A tyrosine on one of the target's strands marks this site, where it and a nearby isoleucine form a greasy patch under the binder's fourth helix. The target is a fluoroacetyl-CoA-specific thioesterase-like domain-containing protein from Eubacteriales, possibly a single domain of it, and the binder is an 88-residue minibinder.

Target sequence: MELKKALEEGMSLTIQKKVTIDDAALHYGSGKIQDLFATPRLVALMIEASTQLIDGPLPEGYVSVGHHFEVDHFKPTLVGATVTIEVKISKVVDNRYTLDMNAYDEFGPIGSGQHTRSIVDYKILVKRAQDRERAGK

Starting design: GIEEPVKFFIESGTMKPEMTDKIEAFVLSLIDNKEMERKDKKKLFKKFLKDNGVNITDKEVAELLFVLLIFLENERWARGEEPDYGGQ

A model of the two together, with the target as the first chain:
């Protein structure tokens, strides 16, 4: 196992995405909201930013997995606008990483949240899922 | 054990091979303290290394502790000693 940059409190990452029709609320939920950025896509971008920040420096064979996610999505954003997601490691207790997350469009804040992730051996993770399936039969 | 995570420091002569078990036991004690934050565990680990004649930089202390926490937590999880994690 090779030494990598240690993940520490205060580390952050920002991503941007232009909202497309594939990100629209039309595809999630009732389908009655057509041209607005969907909350599930906000969640997906927040997770994407979080994994880019955490998984980049990990030793081979390790990934991060989520434990908890909460989000407030408090402003609507139209398809065609650009969303900016900022994630920051705000707390590290052993193998539990807490991320504070903020989302913006061109007009200001549109959402915020908190997310926790842990670093796991991918092979063990898959084996646990397989074991769970066998036990359920 | 932690032979692979500490290999670089042993091969460079920075750490004696007999330190392996002491380091493992100490880091396991840090893992057992579920309420202590990483920054405080790093301070204790730095003092432990210094007290045992292992002289490495602050950056190397942080990197070694990071790798050891990941390795040992996952060994415990593999043995069923820790709660399962969800998937994402």
């Amino acid at each position: 196992m090779e030494l990598k940059k240690a993940l520490e409190e205060g580390m952050s990452l920002t991503i941007q995405k232009k909202v497309t029709i594939d990100d629209a609320a039309l595809h999630y939920g009732s389908g009655k909201i057509q041209d607005l950025f969907a909350t599930p896509r906000l969640v997906a971008l927040m997770i994407e930013a979080s994994t880019q920040l955490i998984d980049g420096p990990l030793p081979e064979g390790y990934v991060s997995v989520g434990h908890h996610f909460e989000v407030d999505h408090f402003k609507p954003t139209l398809v065609g606008a650009t969303v900016t997601i900022e994630v920051k490691i705000s707390k590290v207790v052993d193998n539990r990483y807490t991320l504070d997350m903020n989302a913006y469009d061109e007009f200001g804040p549109i959402g915020s949240g908190q997310h926790t992730r842990s670093i796991v051996d991918y092979k063990i993770l898959v084996k646990r899922a397989q074991d769970r399936e066998r036990a359920g039969k | 054990g932690i032979e692979e995570p500490v290999k670089f420091f042993i091969e460079s002569g920075t750490m004696k091979p007999e330190m392996t078990d002491k380091i493992e036991a100490f880091v396991l004690s840090l893992i057992d303290n579920k309420e202590m934050e990483r920054k405080d565990k790093k301070k204790l680990f730095k003092k432990f290394l210094k007290d045992n004649g292992v002289n490495i930089t602050d950056k190397e202390v942080a990197e070694l502790l990071f790798v050891l926490l990941i390795f040992l937590e996952n060994e415990r999880w593999a043995r069923g000693e820790e709660p399962d994690y969800g998937g994402q």

The tyrosine is target Y62, and the isoleucine is I119. Binder helix 4 runs across both, helix 1 meets the target's N-terminal M1 and L3, and helix 3 faces the target's acidic E8 and D94. The binder's C-terminal loop reaches target V65, H67 and R128.

All structures here are computed, and each effect reflects how a prediction model rates the interface, with nothing measured. Every swap is made in the binder, and each variant is compared with the current lead, initially the starting design.

## Variant 1: N74I

N74I brings a large predicted loss. On helix 4, N74 rests against target Y62 and V120 and hydrogen-bonds to the backbone of I119 and D121. Isoleucine's side chain cannot make those bonds, which may be why the model no longer places the binder reliably.

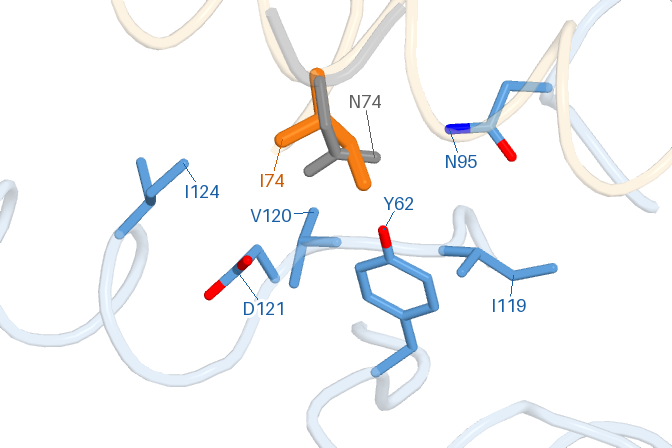
N74I is shown with the old side chain in gray, the new one in orange, and target residues including Y62, I119 and D121 in blue. Only one of the repeated predictions is pictured each time, with dashes for its possible hydrogen bonds; a bond that most other predictions lack is treated as absent in the text.

## Variant 2: A78S and D84E

Computed binding stays about level with A78S and D84E. On helix 4, serine touches target I124 as alanine does, while the longer glutamate in the C-terminal loop keeps the salt bridge to target R128. Both swaps preserve existing contacts, and the pair is set aside.

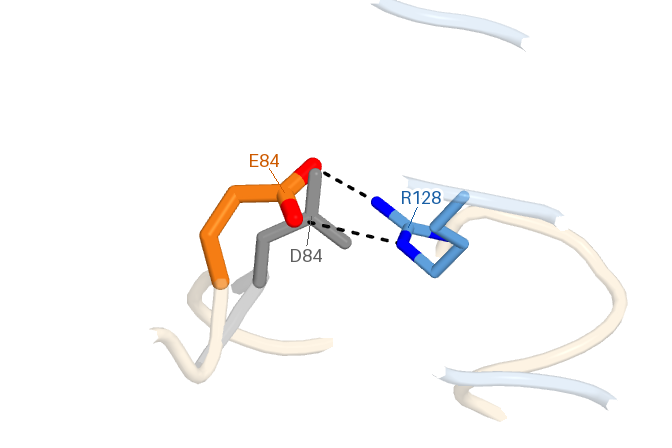
D84E is shown beside target R128.

## Variant 3: K42R

K42R is predicted to be harmless, though no better. Lysine and arginine both form a salt bridge from helix 3 to target E8, so either positive side chain appears to serve. The current lead keeps lysine.

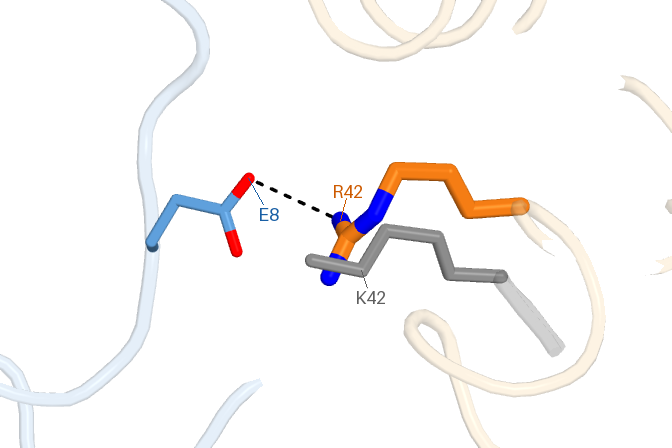
K42R is shown with target E8.

## Variant 4: E63S and D84E

With E63S and D84E, predicted affinity rises. On helix 4, E63 lies against target L3 and K4, whereas the smaller serine keeps the L3 contact and hydrogen-bonds to the K4 backbone. E84 loses the salt bridge to target R128 in this model and only grazes R96. Elsewhere, binder L69 picks up contacts with target D94 and N95.

The serine's new bond is a plausible cause, but neither swap is tested alone. Both enter the current lead.

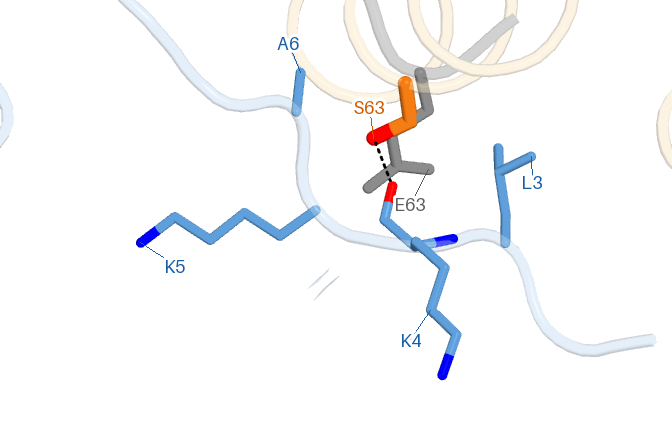
E63S is shown beside target L3, K4, K5 and A6.

## Variant 5: E4W and I70E

Together, E4W and I70E are predicted to destabilize the complex severely. In the current lead, E4 on helix 1 touches target M1, and I70 on helix 4 nestles against target P59, Y62 and I119. The variant has no dependable bound structure. A charge in that nonpolar patch is a likely problem, although the tryptophan may contribute.

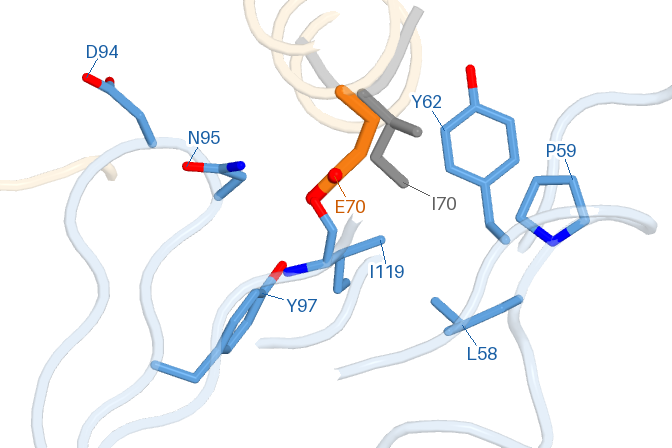
I70E is shown among target residues including P59, Y62 and I119.

## Variant 6: K39Q

Computed binding goes down with K39Q. The lysine on helix 3 forms a salt bridge with target E9, while neutral glutamine finds no lasting partner. Neighboring binder R38 also loses hydrogen bonds to target L7 and V92 and gains one to D94. The charge pair may help position this helix, and K39 stays.

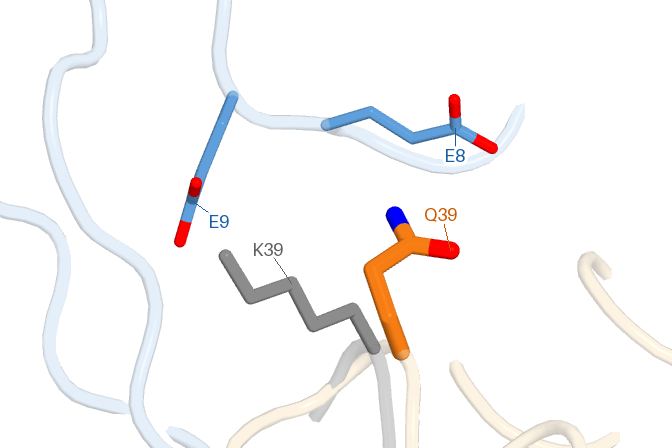
K39Q is shown near target E8 and E9.

## Variant 7: A62R and N74L

Predicted affinity falls steeply with A62R and N74L, both on helix 4. A62 only brushes target A6 and E8, while N74 bonds to the target backbone at I119 and D121. After the swaps, the binder's placement is uncertain. Losing the asparagine's amide could explain this, as with N74I, but the arginine's share is unknown.

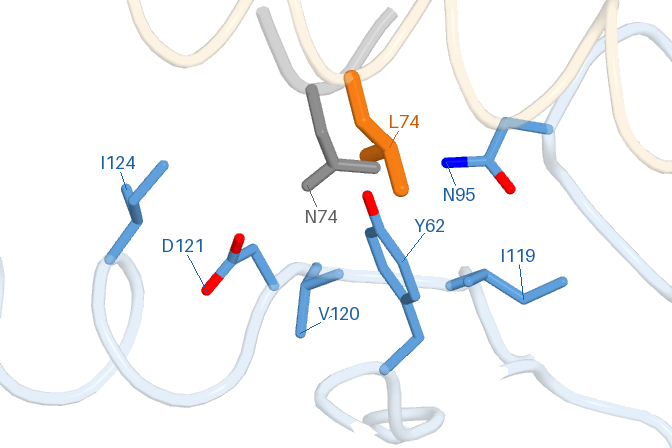
N74L is shown with target residues including Y62, I119, V120 and D121.

## Variant 8: K41H

K41H leaves predicted affinity essentially unchanged and is not kept. The salt bridge from helix 3 to target D94 gives way to a faint histidine contact, while the backbone of binder E35 gains a hydrogen bond to D94. The bridge seems either dispensable or offset by such adjustments.

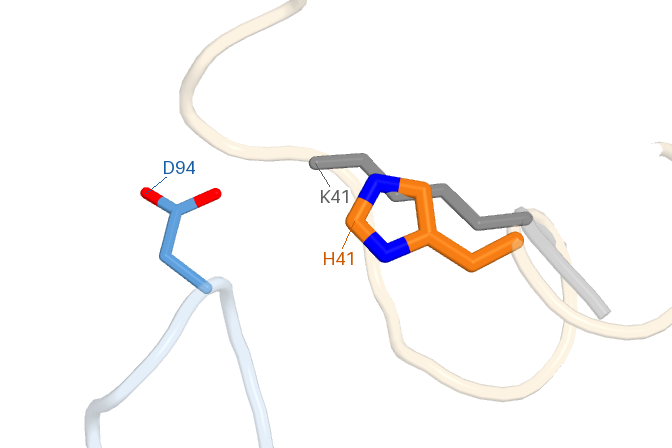
K41H is shown beside target D94.

## Variant 9: F8V and E60I

The pairing of F8V and E60I is predicted to be harmful. F8 on helix 1 skims target M1, and valine has no stable contact. Position 60 on helix 4 just reaches target L3 with either side chain. Binder L69 also loses its contacts with target D94 and N95, but these changes do not reveal which swap is responsible.

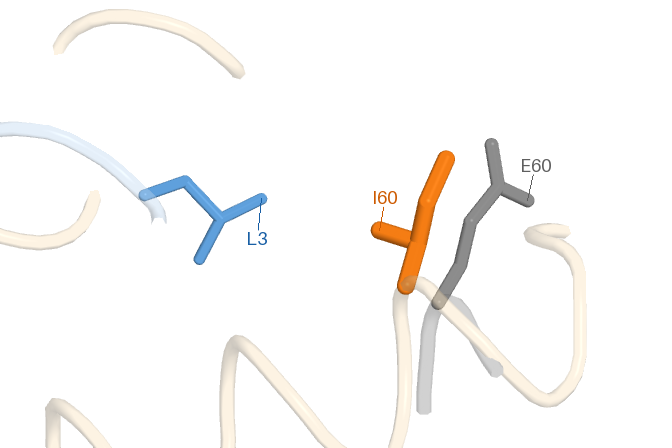
E60I is shown near target L3.

## Variant 10: V67Y and F71H

V67Y and F71H, both on helix 4, give a predicted loss. V67 has no consistent partner in the current lead, while tyrosine reaches target L3, K4 and P59 and bonds to the K4 backbone. F71, however, covers target M1, P59 and Y62, and histidine retains only a glancing contact with Y62. The lost nonpolar packing may outweigh the additions, though the swaps are not separated.

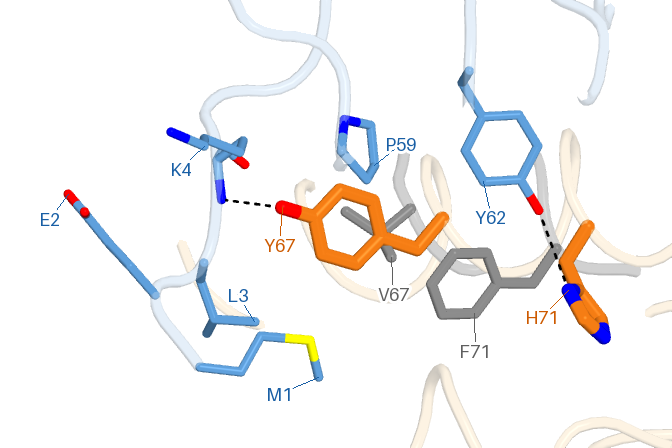
V67Y and F71H are shown with target residues including M1, L3, K4, P59 and Y62.

## Variant 11: E37A and L69V

E37A with L69V produces no clear predicted gain or loss. Alanine in the loop before helix 3 removes a negative charge near target E9, along with a contact to K91. On helix 4, valine still touches target D94 but lacks the backbone hydrogen bond to N95. Small benefits and costs may cancel, and neither swap is retained.

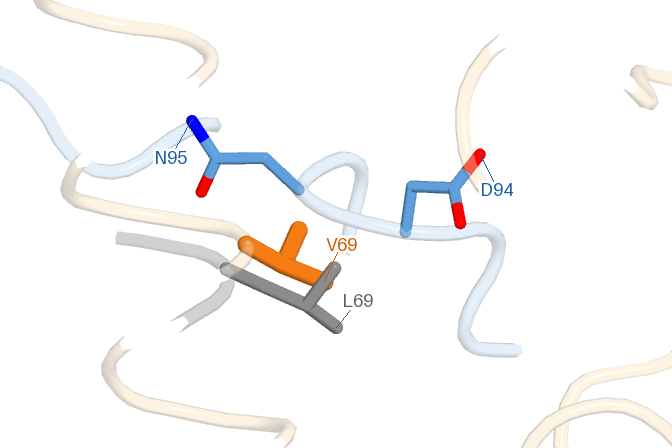
L69V is shown beside target D94 and N95.

## Variant 12: I70G

I70G sends computed binding down sharply. Glycine removes the side chain that fits against target P59, Y62 and I119, and the model finds no convincing bound arrangement. This single swap shows that the position matters in the predictions, probably through nonpolar packing and perhaps also because glycine loosens helices.

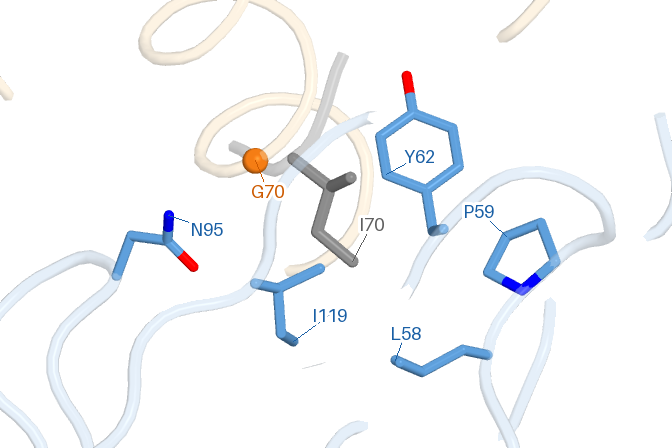
I70G is shown with target L58, P59, Y62, N95 and I119.

## Variant 13: E73M

E73M is predicted to stabilize the complex. The glutamate on helix 4 hydrogen-bonds to target N95 but sits close to the negative charge of D94. Methionine gives up the bond and lies against both residues. Trading repulsion for neutral packing likely explains the result, and E73M joins the current lead.

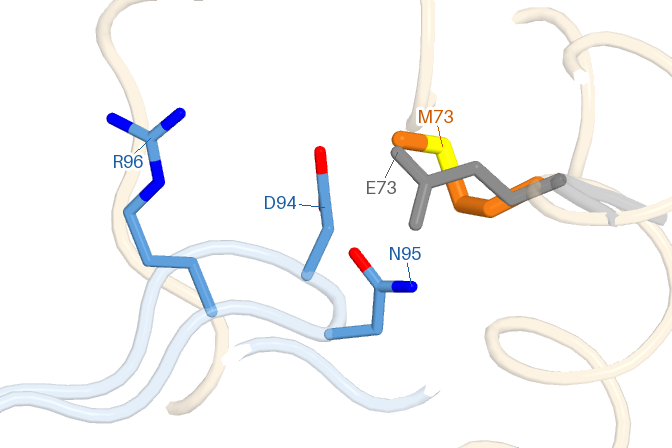
E73M is shown with target D94, N95 and R96.

## Variant 14: G86V

Predicted affinity holds steady with G86V. Glycine in the C-terminal loop has no regular partner, and valine only brushes target S118. Binder Y85 adds a contact with target R96 to no evident benefit, so G86 remains.

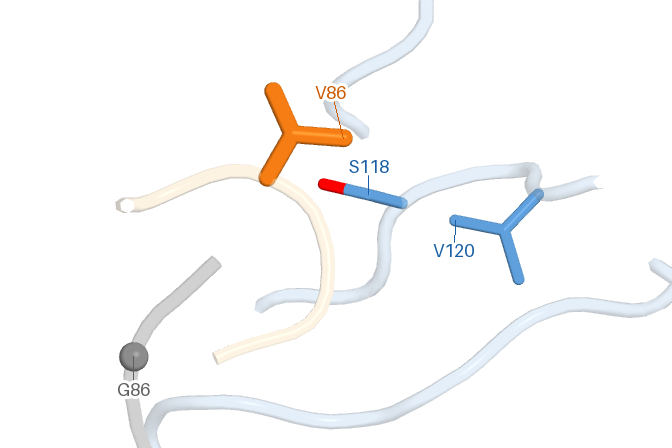
G86V is shown near target S118 and V120, with the old binder laid onto the new pose.

## Variant 15: R38A

R38A yields a predicted gain. The arginine on helix 3 hydrogen-bonds to target L7, V92 and Y97 and leans on the latter two, while alanine keeps only the packing against V92. Binder F66 regains contact with target I119, E37 no longer sits near the like charge of target E9, and binder K39 loses its bridge to E9.

The contacts give no simple explanation, though a smaller side chain may let the binder settle more comfortably. R38A is carried into the current lead.

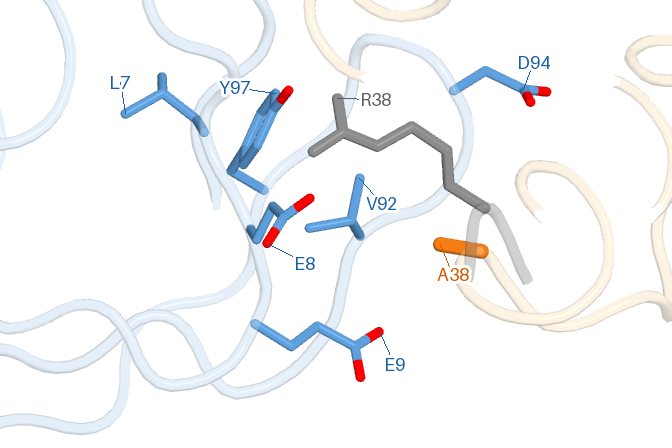
R38A is shown among target residues including L7, V92 and Y97.

## Variant 16: F8I

F8I makes little difference to computed binding. In the current lead, F8 lies against target M1 and L3, whereas isoleucine scarcely reaches M1. The ring's packing therefore seems to add little, and the swap is not adopted.

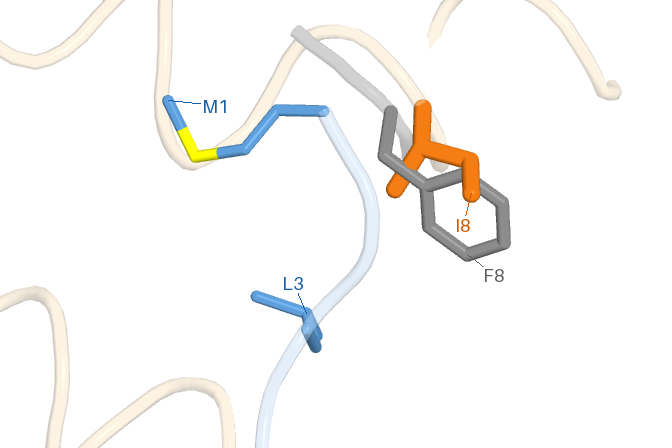
F8I is shown beside target M1 and L3.

## Variant 17: Q88A

The swap Q88A is predicted to be neutral. The binder's last residue uses its backbone to hydrogen-bond with target G66 and R117, and alanine leaves only light contacts with these and I47. A chain end may be too mobile for those bonds to count for much. Q88 stays.

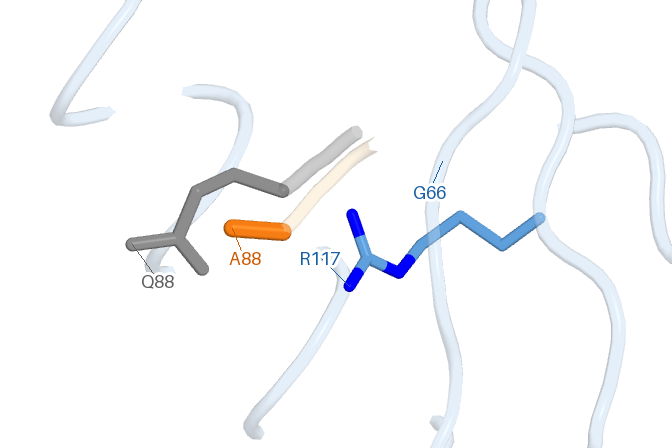
Q88A is shown with target G66 and R117.

## Variant 18: V67P and L69A

A large predicted loss follows V67P and L69A. Position 67 moves from grazing target P59 to touching M1 and L3, and position 69 still meets target D94. However, binder F9 and S63 both lose target L3, and S63 loses its bond to the target K4 backbone. Proline may distort helix 4, although a contribution from L69A cannot be excluded.

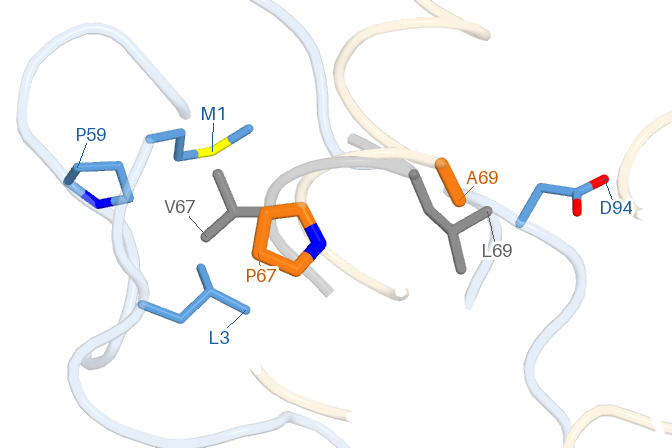
V67P and L69A are shown with target M1, L3, P59 and D94.

## Variant 19: I70W

With I70W, predicted affinity falls. Tryptophan keeps the isoleucine's contacts with target Y62 and I119 and adds P59 and N95. Meanwhile, binder N74 loses its packing against target Y62, and binder M73 its contact with target D94. The large ring probably crowds the patch and displaces its neighbors, so I70 stays.

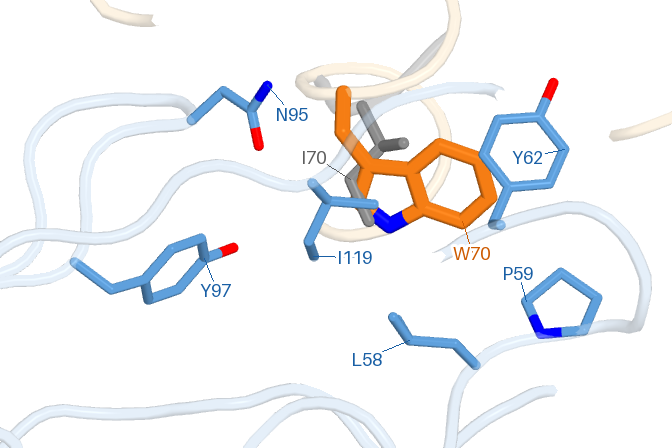
I70W is shown among target residues including P59, Y62, N95 and I119.

## What the predictions favor

The best design is variant 15, which carries R38A, E63S, E73M and D84E and shows a large predicted gain over the start. Its interface is modelled with confidence.

Final design: GIEEPVKFFIESGTMKPEMTDKIEAFVLSLIDNKEMEAKDKKKLFKKFLKDNGVNITDKEVASLLFVLLIFLMNERWARGEEPEYGGQ

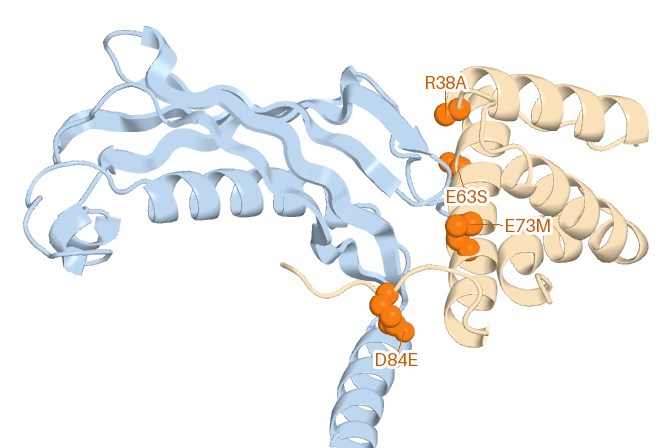
The final complex is shown with the target in pale blue, the binder in pale orange, and side chains that differ from the start as orange spheres.

The predictions favor an unbroken helix 4 built around binder I70 and N74. Position 70 suits a medium-sized nonpolar side chain against target Y62 and I119, with isoleucine outranking both glycine and tryptophan. Position 74 suits asparagine, whose amide can bond to the target backbone at I119 and D121. Binder F66, W77 and Y85 supply aromatic packing around this core, though no variant tests them.

Around that center, the predictions prefer neutral methionine to glutamate at binder position 73, beside target D94, and alanine to arginine at 38. Serine at 63, bonded to the target K4 backbone, is favored in combination with D84E. Lysine at 39 beats glutamine while R38 is present, although its salt bridge is absent from the final design. Binder positions 41, 42, 86 and 88 tolerate the swaps tried, and position 8 accepts isoleucine.

The predictions argue against aliphatic replacements at 74 and against emptying or overfilling position 70. Paired swaps also suggest avoiding a negative charge at 70, proline within helix 4, and the loss of phenylalanine at 71. Added contacts alone are a poor guide, since this target appears to favor side chains that fit without disturbing the rest of the helix.